User: A tyrosine sits on a strand of my target, an HTH hxlR-type domain-containing protein from Oscillospiraceae, with arginines and glutamates nearby.

The target, possibly one domain of the protein: MKSQNPRELSPVEVCFRLVGGKYKGAILWYLAKKGPLRFSELVKSLPQVNPKMLTQQLRAMELDGVVSRTVYPEVPLRVEYAITPFGASLFPVIQAAHQWGLNYVRGLPEEQAPHTPKSRPCYQEDWQP

The starting minibinder: MSELEREYRAKAREIYEEEYAKFGREVGKPSFDDFTSEQFYEVGKRIHPRVEAAKAEYMEALQ

Predicted starting complex, target first:
Amino acid sequence: MKSQNPRELSPVEVCFRLVGGKYKGAILWYLAKKGPLRFSELVKSLPQVNPKMLTQQLRAMELDGVVSRTVYPEVPLRVEYAITPFGASLFPVIQAAHQWGLNYVRGLPEEQAPHTPKSRPCYQEDWQP
Amino acid sequence: MSELEREYRAKAREIYEEEYAKFGREVGKPSFDDFTSEQFYEVGKRIHPRVEAAKAEYMEALQ
């Protein structure tokens, strides 16, 4: 918690500061399911990933205690990431977000790009828990 | 990937699978997708030292 006391944030905001960055949810998902992964394996697991951004997110997650980073004394050096027990506790949040996202995408008109604004938000009218 | 790394990675994955299955049986949940935050934290605490031990063996073998 870098710039603000977490007790001054809503509980949802506290959680999103840990998991809301680009790639962070997917990183947690893969590390929880597959165990430790090398940087290159995370790159392969994330479609169209920007490696600089991935590095930034992993470093932020390490600083937040969500993942751990290990450097092995090999040539070339090998870097590996693993989820911590604290990071693992966030997985149900990630799973809920994943399931909600699947339901939302299923409600989109065919051929609509995910980043294209809708003329009418279908998720507010059709979405049910 | 070297044979040593391959063996370590296989062991680490085995530890994850074993601990998730064992904890799932203890709490009556066949899939880890159903674990609560507290349950993930608890199983993570079981996994962590075992993976660290496997990691230490691997690092020693690299020397």

How do they meet?

Reply: Every structure and outcome here is computed, not measured. That tyrosine, the target's Tyr72, lies against both binder helices. The first binder helix also meets the target's charged Arg38, Glu41 and Arg78, while the second crosses a helical surface from Pro85 to Pro92. Each step makes replacements in the incumbent, the best binder so far, and is compared with it. Contact partners are target residues unless stated otherwise.

User: The binder's Glu5 forms salt bridges with Arg38 and Arg78, near the like-charged Glu74. What does Glu5Asp do?

Reply: The rank is about the same, so the incumbent stays. Aspartate keeps both bridges, suggesting that a shorter acid serves equally well.

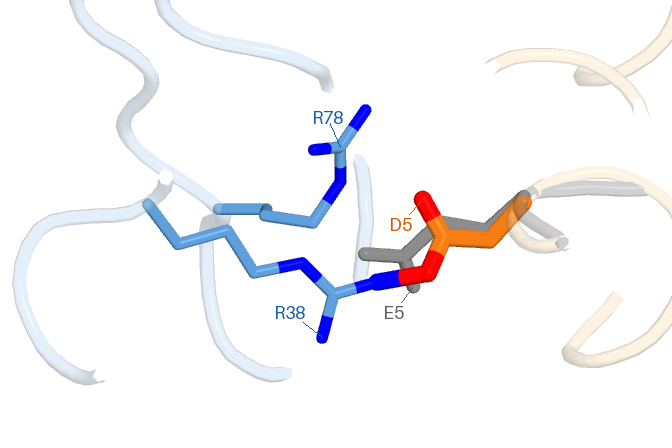
Glu5Asp near Arg38 and Arg78, with the old side chain gray, the new one orange and target residues blue. These views use one predicted model apiece and draw its polar contacts as dashes; only those that persist from model to model count as bonds in the text.

User: Met59, in the second helix, rests on Tyr72. What about Met59Pro?

Reply: It ranks far worse, with no reliable binding pose. Proline lacks a backbone NH and probably distorts the helix.

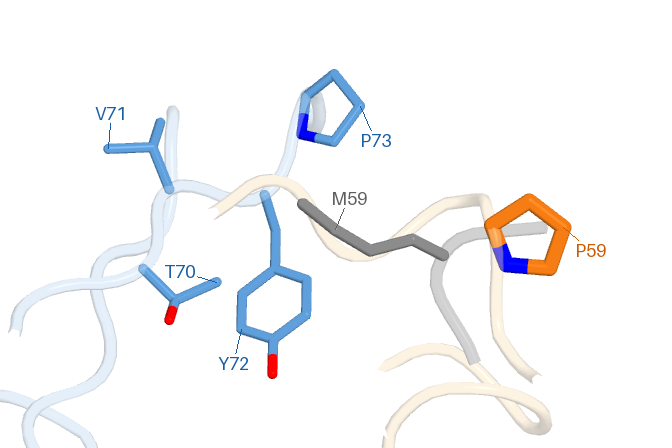
Met59Pro beside the target's Tyr72 and Pro73.

User: Glu5Ile + Phe32Leu changes that arginine-binding glutamate and a loop residue lying against Lys33 and Phe91. How does it fare?

Reply: Predicted affinity falls sharply, and the complex becomes uncertain. Isoleucine cannot form salt bridges and leucine may fit poorly, but their effects cannot be separated.

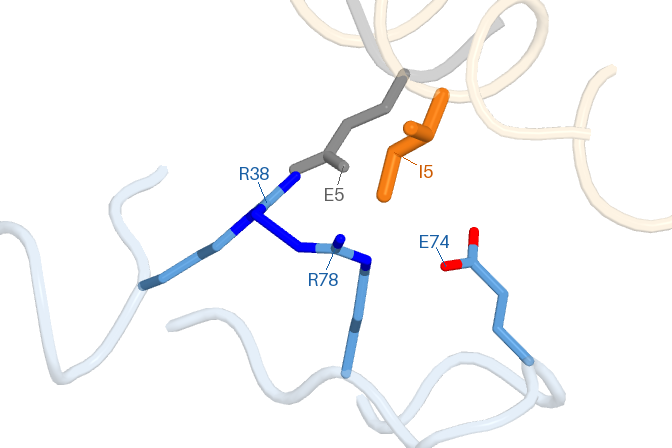
Glu5Ile near the target's Arg38, Glu74 and Arg78.

User: Tyr20, in the first helix, hydrogen-bonds to the backbone of the target's Ala32. And Tyr20Val?

Reply: The variant ranks lower and has no dependable pose. Valine has neither tyrosine's reach nor its hydroxyl, so that bond is presumably lost.

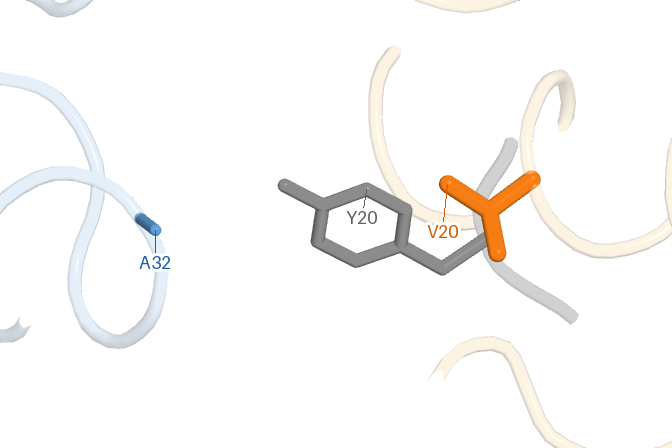
Tyr20Val near the target's Ala32.

User: Phe32 touches Lys33 and Phe91, while Lys55, in the second helix, packs and hydrogen-bonds with Thr70. What comes of Phe32Met + Lys55Ala?

Reply: Predicted affinity rises, making this the incumbent. Met32 keeps the same partners, Ala55 only grazes Tyr72, and the binder's Asp33 now meets Gln95. Flexible methionine may settle better against Phe91, though neither replacement is tested alone.

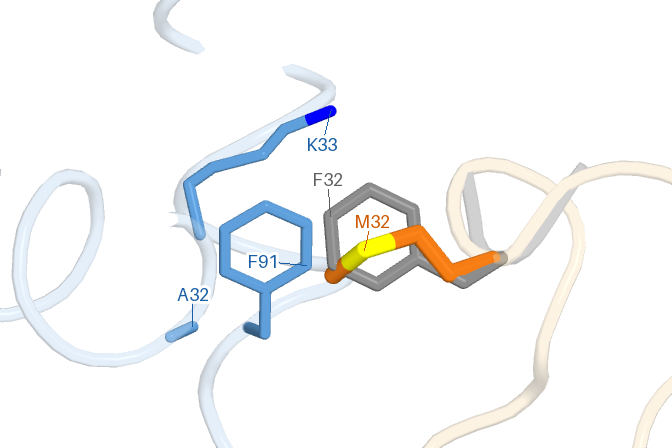
Phe32Met beside the target's Ala32, Lys33 and Phe91.

User: Tyr58, in the second helix, lies on Tyr72 and hydrogen-bonds to Glu74. Does Tyr58Met change much?

Reply: It ranks far lower. Methionine still touches Tyr72 but loses the hydrogen bond, and the binder's Leu62 loses contact with Tyr72. The ring and hydroxyl may together brace this end of the helix.

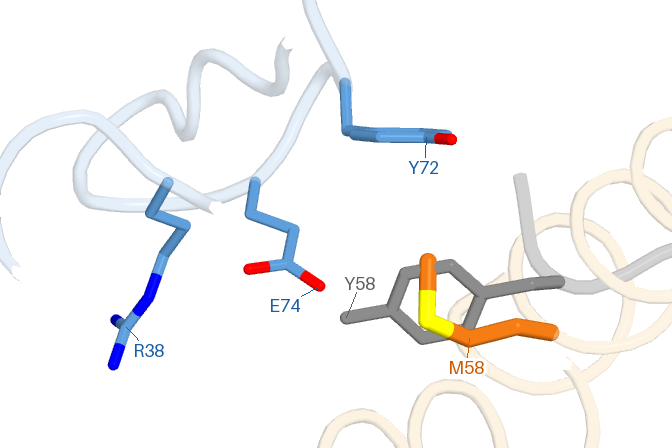
Tyr58Met near the target's Arg38, Tyr72 and Glu74.

User: Gly44, in the same helix, just brushes Pro85. What happens with Gly44Asp?

Reply: Predicted affinity decreases steeply, and no clear pose emerges. Glycine probably allows a close approach, whereas aspartate would crowd a charge against a nonpolar surface.

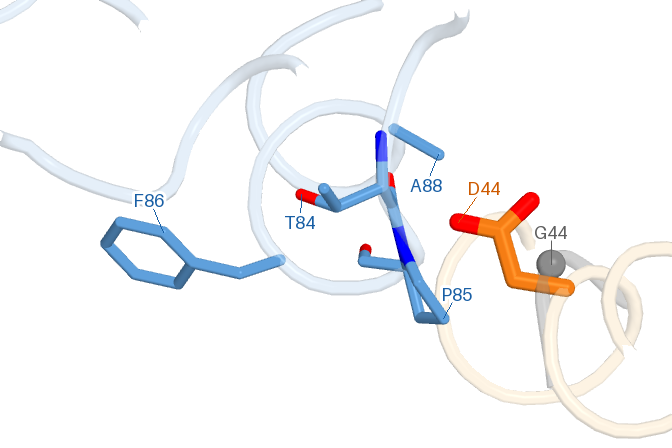
Gly44Asp, laid onto the earlier pose, near the target's Pro85, Phe86 and Ala88.

User: Glu5 bridges to Arg38 and Arg78, and Arg9 to Glu41 and Glu80. How about Glu5Gln + Arg9Lys?

Reply: The pair ranks worse. Lys9 keeps its position's bridges and bonds to the Pro36 backbone. Gln5 hydrogen-bonds to Glu74 and touches Arg78 but forms no salt bridge. The lost negative charge is a plausible cause, though not isolated.

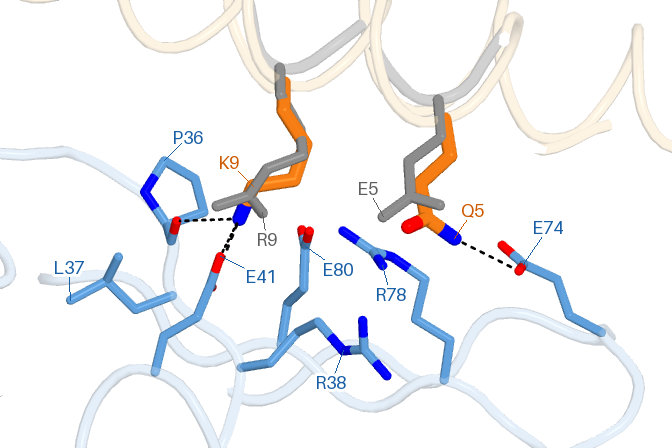
Glu5Gln + Arg9Lys among the target's Arg38, Glu41, Glu74, Arg78 and Glu80.

User: In the second helix, Ser37 hydrogen-bonds to the Ser89 backbone, and Tyr41 covers Pro85 and Phe86. What of Ser37Lys + Tyr41Ser?

Reply: Predicted affinity falls a long way, with no trustworthy pose. Lysine may be too bulky for its spot and serine too small to replace the ring; either could be responsible.

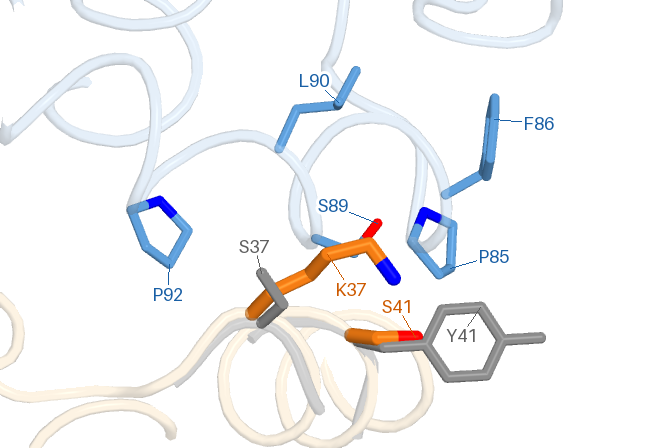
Ser37Lys + Tyr41Ser, laid onto the earlier pose, near the target's Pro85, Phe86 and Ser89.

User: His48 also leans on Pro85. What does His48Gly do?

Reply: It ranks lower. Glycine makes no lasting target contact, so it likely leaves Pro85 less covered and may loosen the helix.

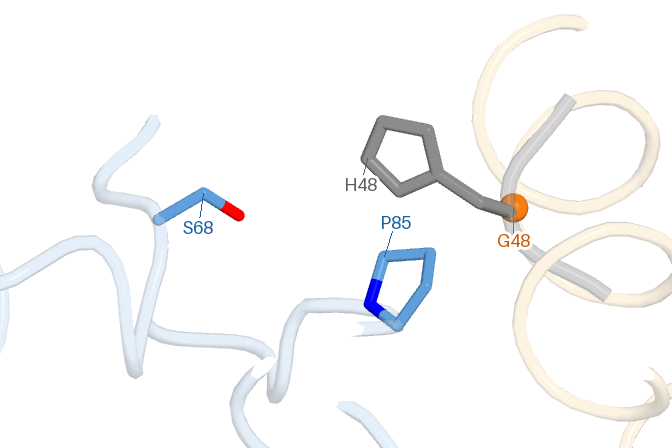
His48Gly near the target's Ser68 and Pro85.

User: Phe40, in the second helix, sits against Ala88, Phe91 and Pro92. And Phe40Leu?

Reply: Predicted affinity increases, and Leu40 joins the incumbent. The partners are unchanged, so the contacts alone do not explain it. A smaller side chain may fit this nonpolar patch more comfortably.

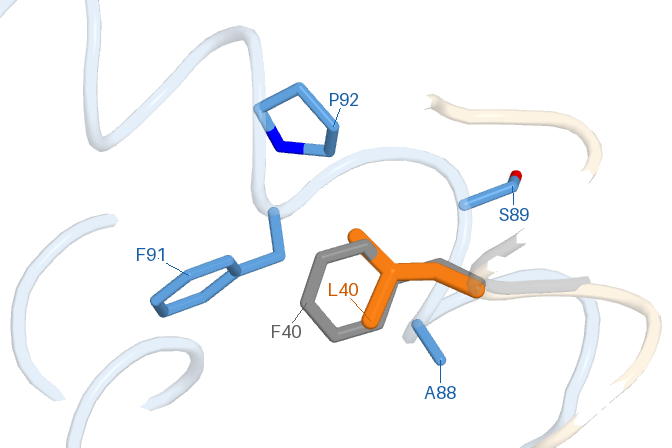
Phe40Leu against the target's Ala88, Phe91 and Pro92.

User: Tyr16, in the first helix, lies over Gly35 and Pro36, and Leu40 occupies that patch. How does Tyr16Phe + Leu40Ile fare?

Reply: It ranks far worse, and its placement is unresolved. The missing hydroxyl could matter, as could isoleucine's branching next to the backbone, but this step cannot say which.

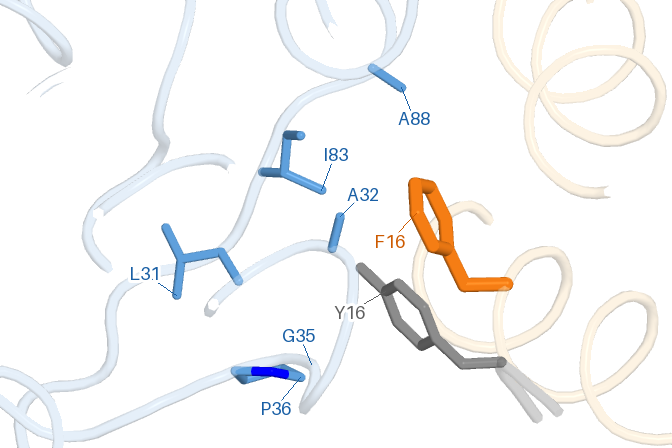
Tyr16Phe near the target's Leu31, Gly35 and Pro36.

User: What about Tyr41Met alone, where the ring touches Pro85 and Phe86?

Reply: A large fall in predicted affinity follows. Methionine meets Pro85 and Ser89 but loses Phe86, suggesting that this surface needs a broad aromatic ring.

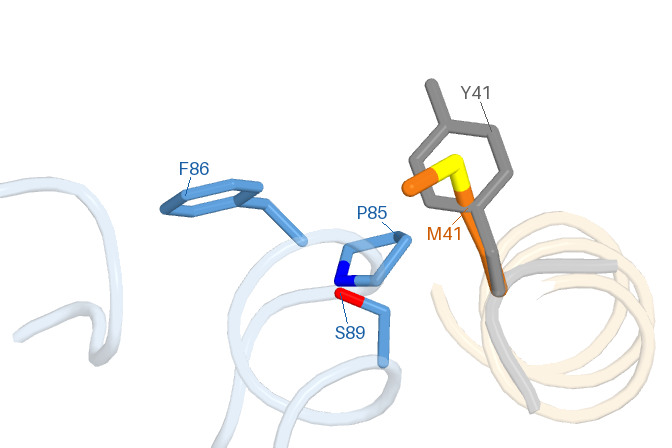
Tyr41Met beside the target's Pro85, Phe86 and Ser89.

User: Met1, at the binder's tip, has no persistent target contact. What does Met1Pro do?

Reply: The rank hardly moves, and the incumbent stays. Proline also stays clear of the target, and it precedes the helix, where it probably disturbs little.

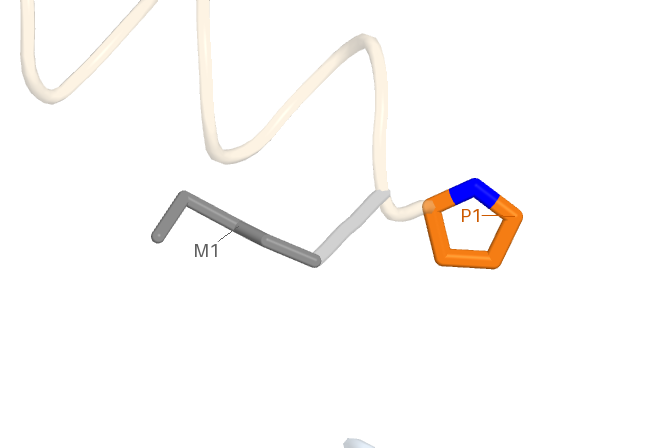
Met1Pro, with the old binder laid onto the new pose and no target residue close enough to draw.

User: Leu40 touches Ala88, Phe91 and Pro92. What happens with Leu40Met?

Reply: This ranks higher and becomes the incumbent. Methionine keeps those partners, and the binder's Leu62 gains contact with Pro73. An unbranched, flexible chain may follow the patch better than leucine or phenylalanine.

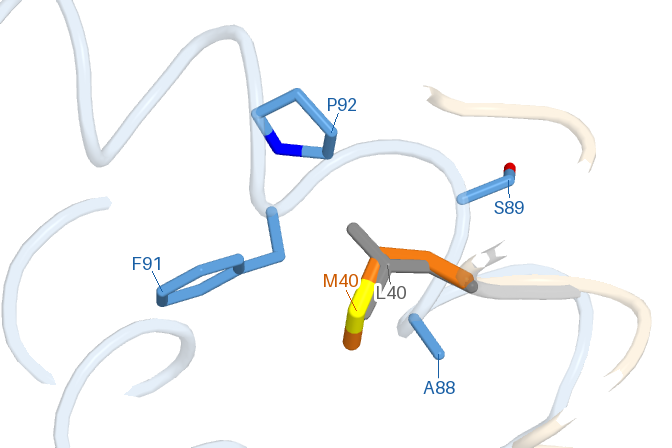
Leu40Met against the target's Ala88, Phe91 and Pro92.

User: The binder's Glu38 makes no regular contact, and Ala55 skims Tyr72. How about Glu38Gln + Ala55Lys?

Reply: Predicted affinity is essentially unchanged, so neither is kept. Gln38 stays off the target, while Lys55 regains its hydrogen bond to Thr70. That bond appears to add little overall.

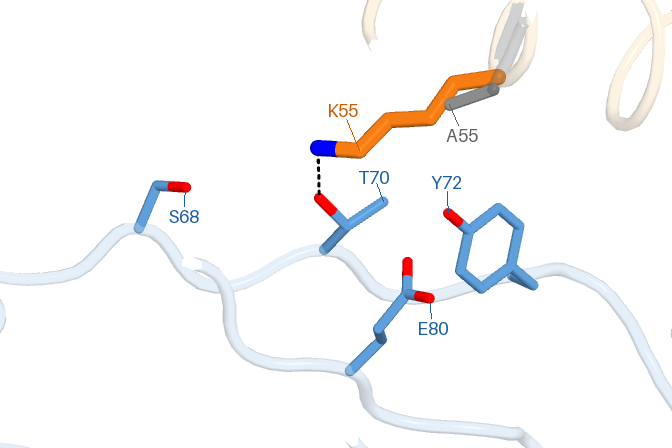
Ala55Lys near the target's Thr70 and Tyr72.

User: Glu7, in the first helix, has no stable target partner. And Glu7Lys?

Reply: It ranks about level, leaving the incumbent in place. Lysine finds no partner either, which likely explains why reversing the charge matters so little.

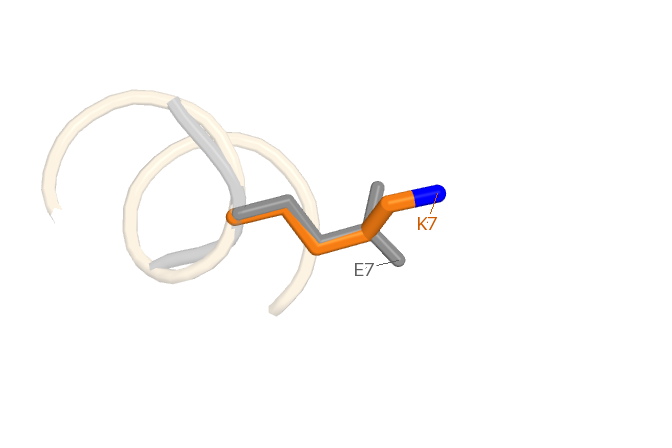
Glu7Lys, with no target residue close enough to draw.

User: Arg9 bridges to the target's Glu41 but sits near Arg38 and Arg78, while the binder's Tyr41 covers Pro85, Phe86 and Ser89. What does Arg9Asp + Tyr41Thr do?

Reply: Predicted affinity decreases. Asp9 bridges to both arginines, but loses Glu41 and sits near the like-charged Glu80. Thr41 only brushes Pro85 and Ser89, and the binder's Tyr58 loses Arg78. Removing the ring is a likely cost, given Tyr41Met, but the aspartate's own effect is unknown.

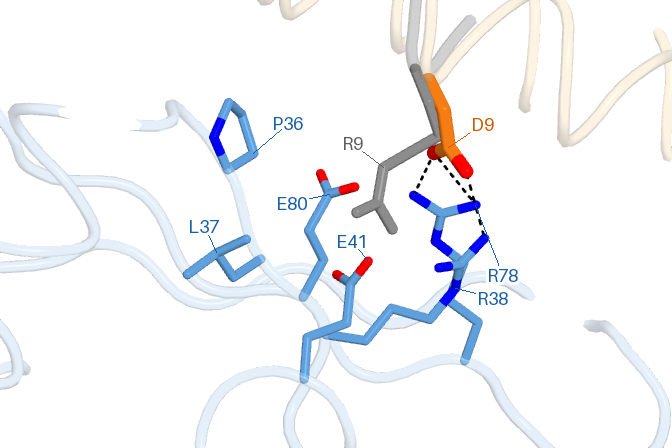
Arg9Asp among the target's Arg38, Glu41, Arg78 and Glu80.

User: Which design is best overall?

Reply: The one carrying Phe32Met + Phe40Met + Lys55Ala. It ranks far better than the start, and its interface is predicted with confidence.

Its sequence: MSELEREYRAKAREIYEEEYAKFGREVGKPSMDDFTSEQMYEVGKRIHPRVEAAAAEYMEALQ

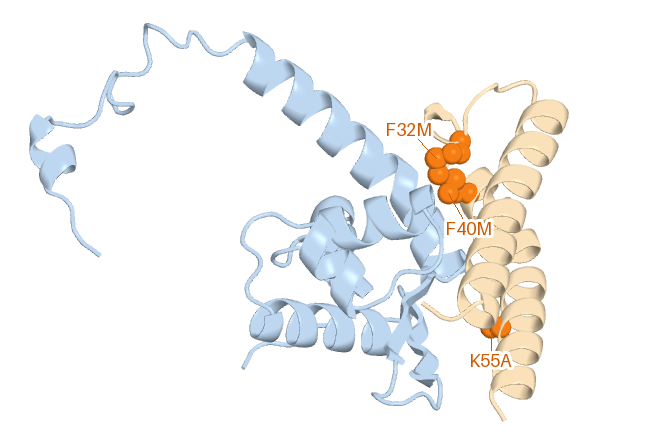
The final complex, with the target pale blue, the binder pale orange and side chains that differ from the start as orange spheres.

User: So what does this target want from a binder?

Reply: The predictions favor flexible nonpolar side chains around the target's Phe91. Methionine is the best residue tried at binder position 40, and it also suits position 32, although that evidence comes from a paired replacement.

Elsewhere they favor keeping rings: Tyr41 over Pro85 and Phe86, His48 on Pro85, Tyr58 on Tyr72 with its bond to Glu74, and Tyr20 reaching the Ala32 backbone. An acid at binder position 5 appears to suit Arg38 and Arg78. The binder's Arg9, Tyr16 and Ser37 are prudent to keep, though they are only changed in pairs. Positions 1, 7, 38 and 55 look tolerant.

The predictions argue against proline at 59 inside the helix, aspartate at the close approach of Gly44, and trading the rings at 20, 41, 48 or 58 for smaller or more flexible residues.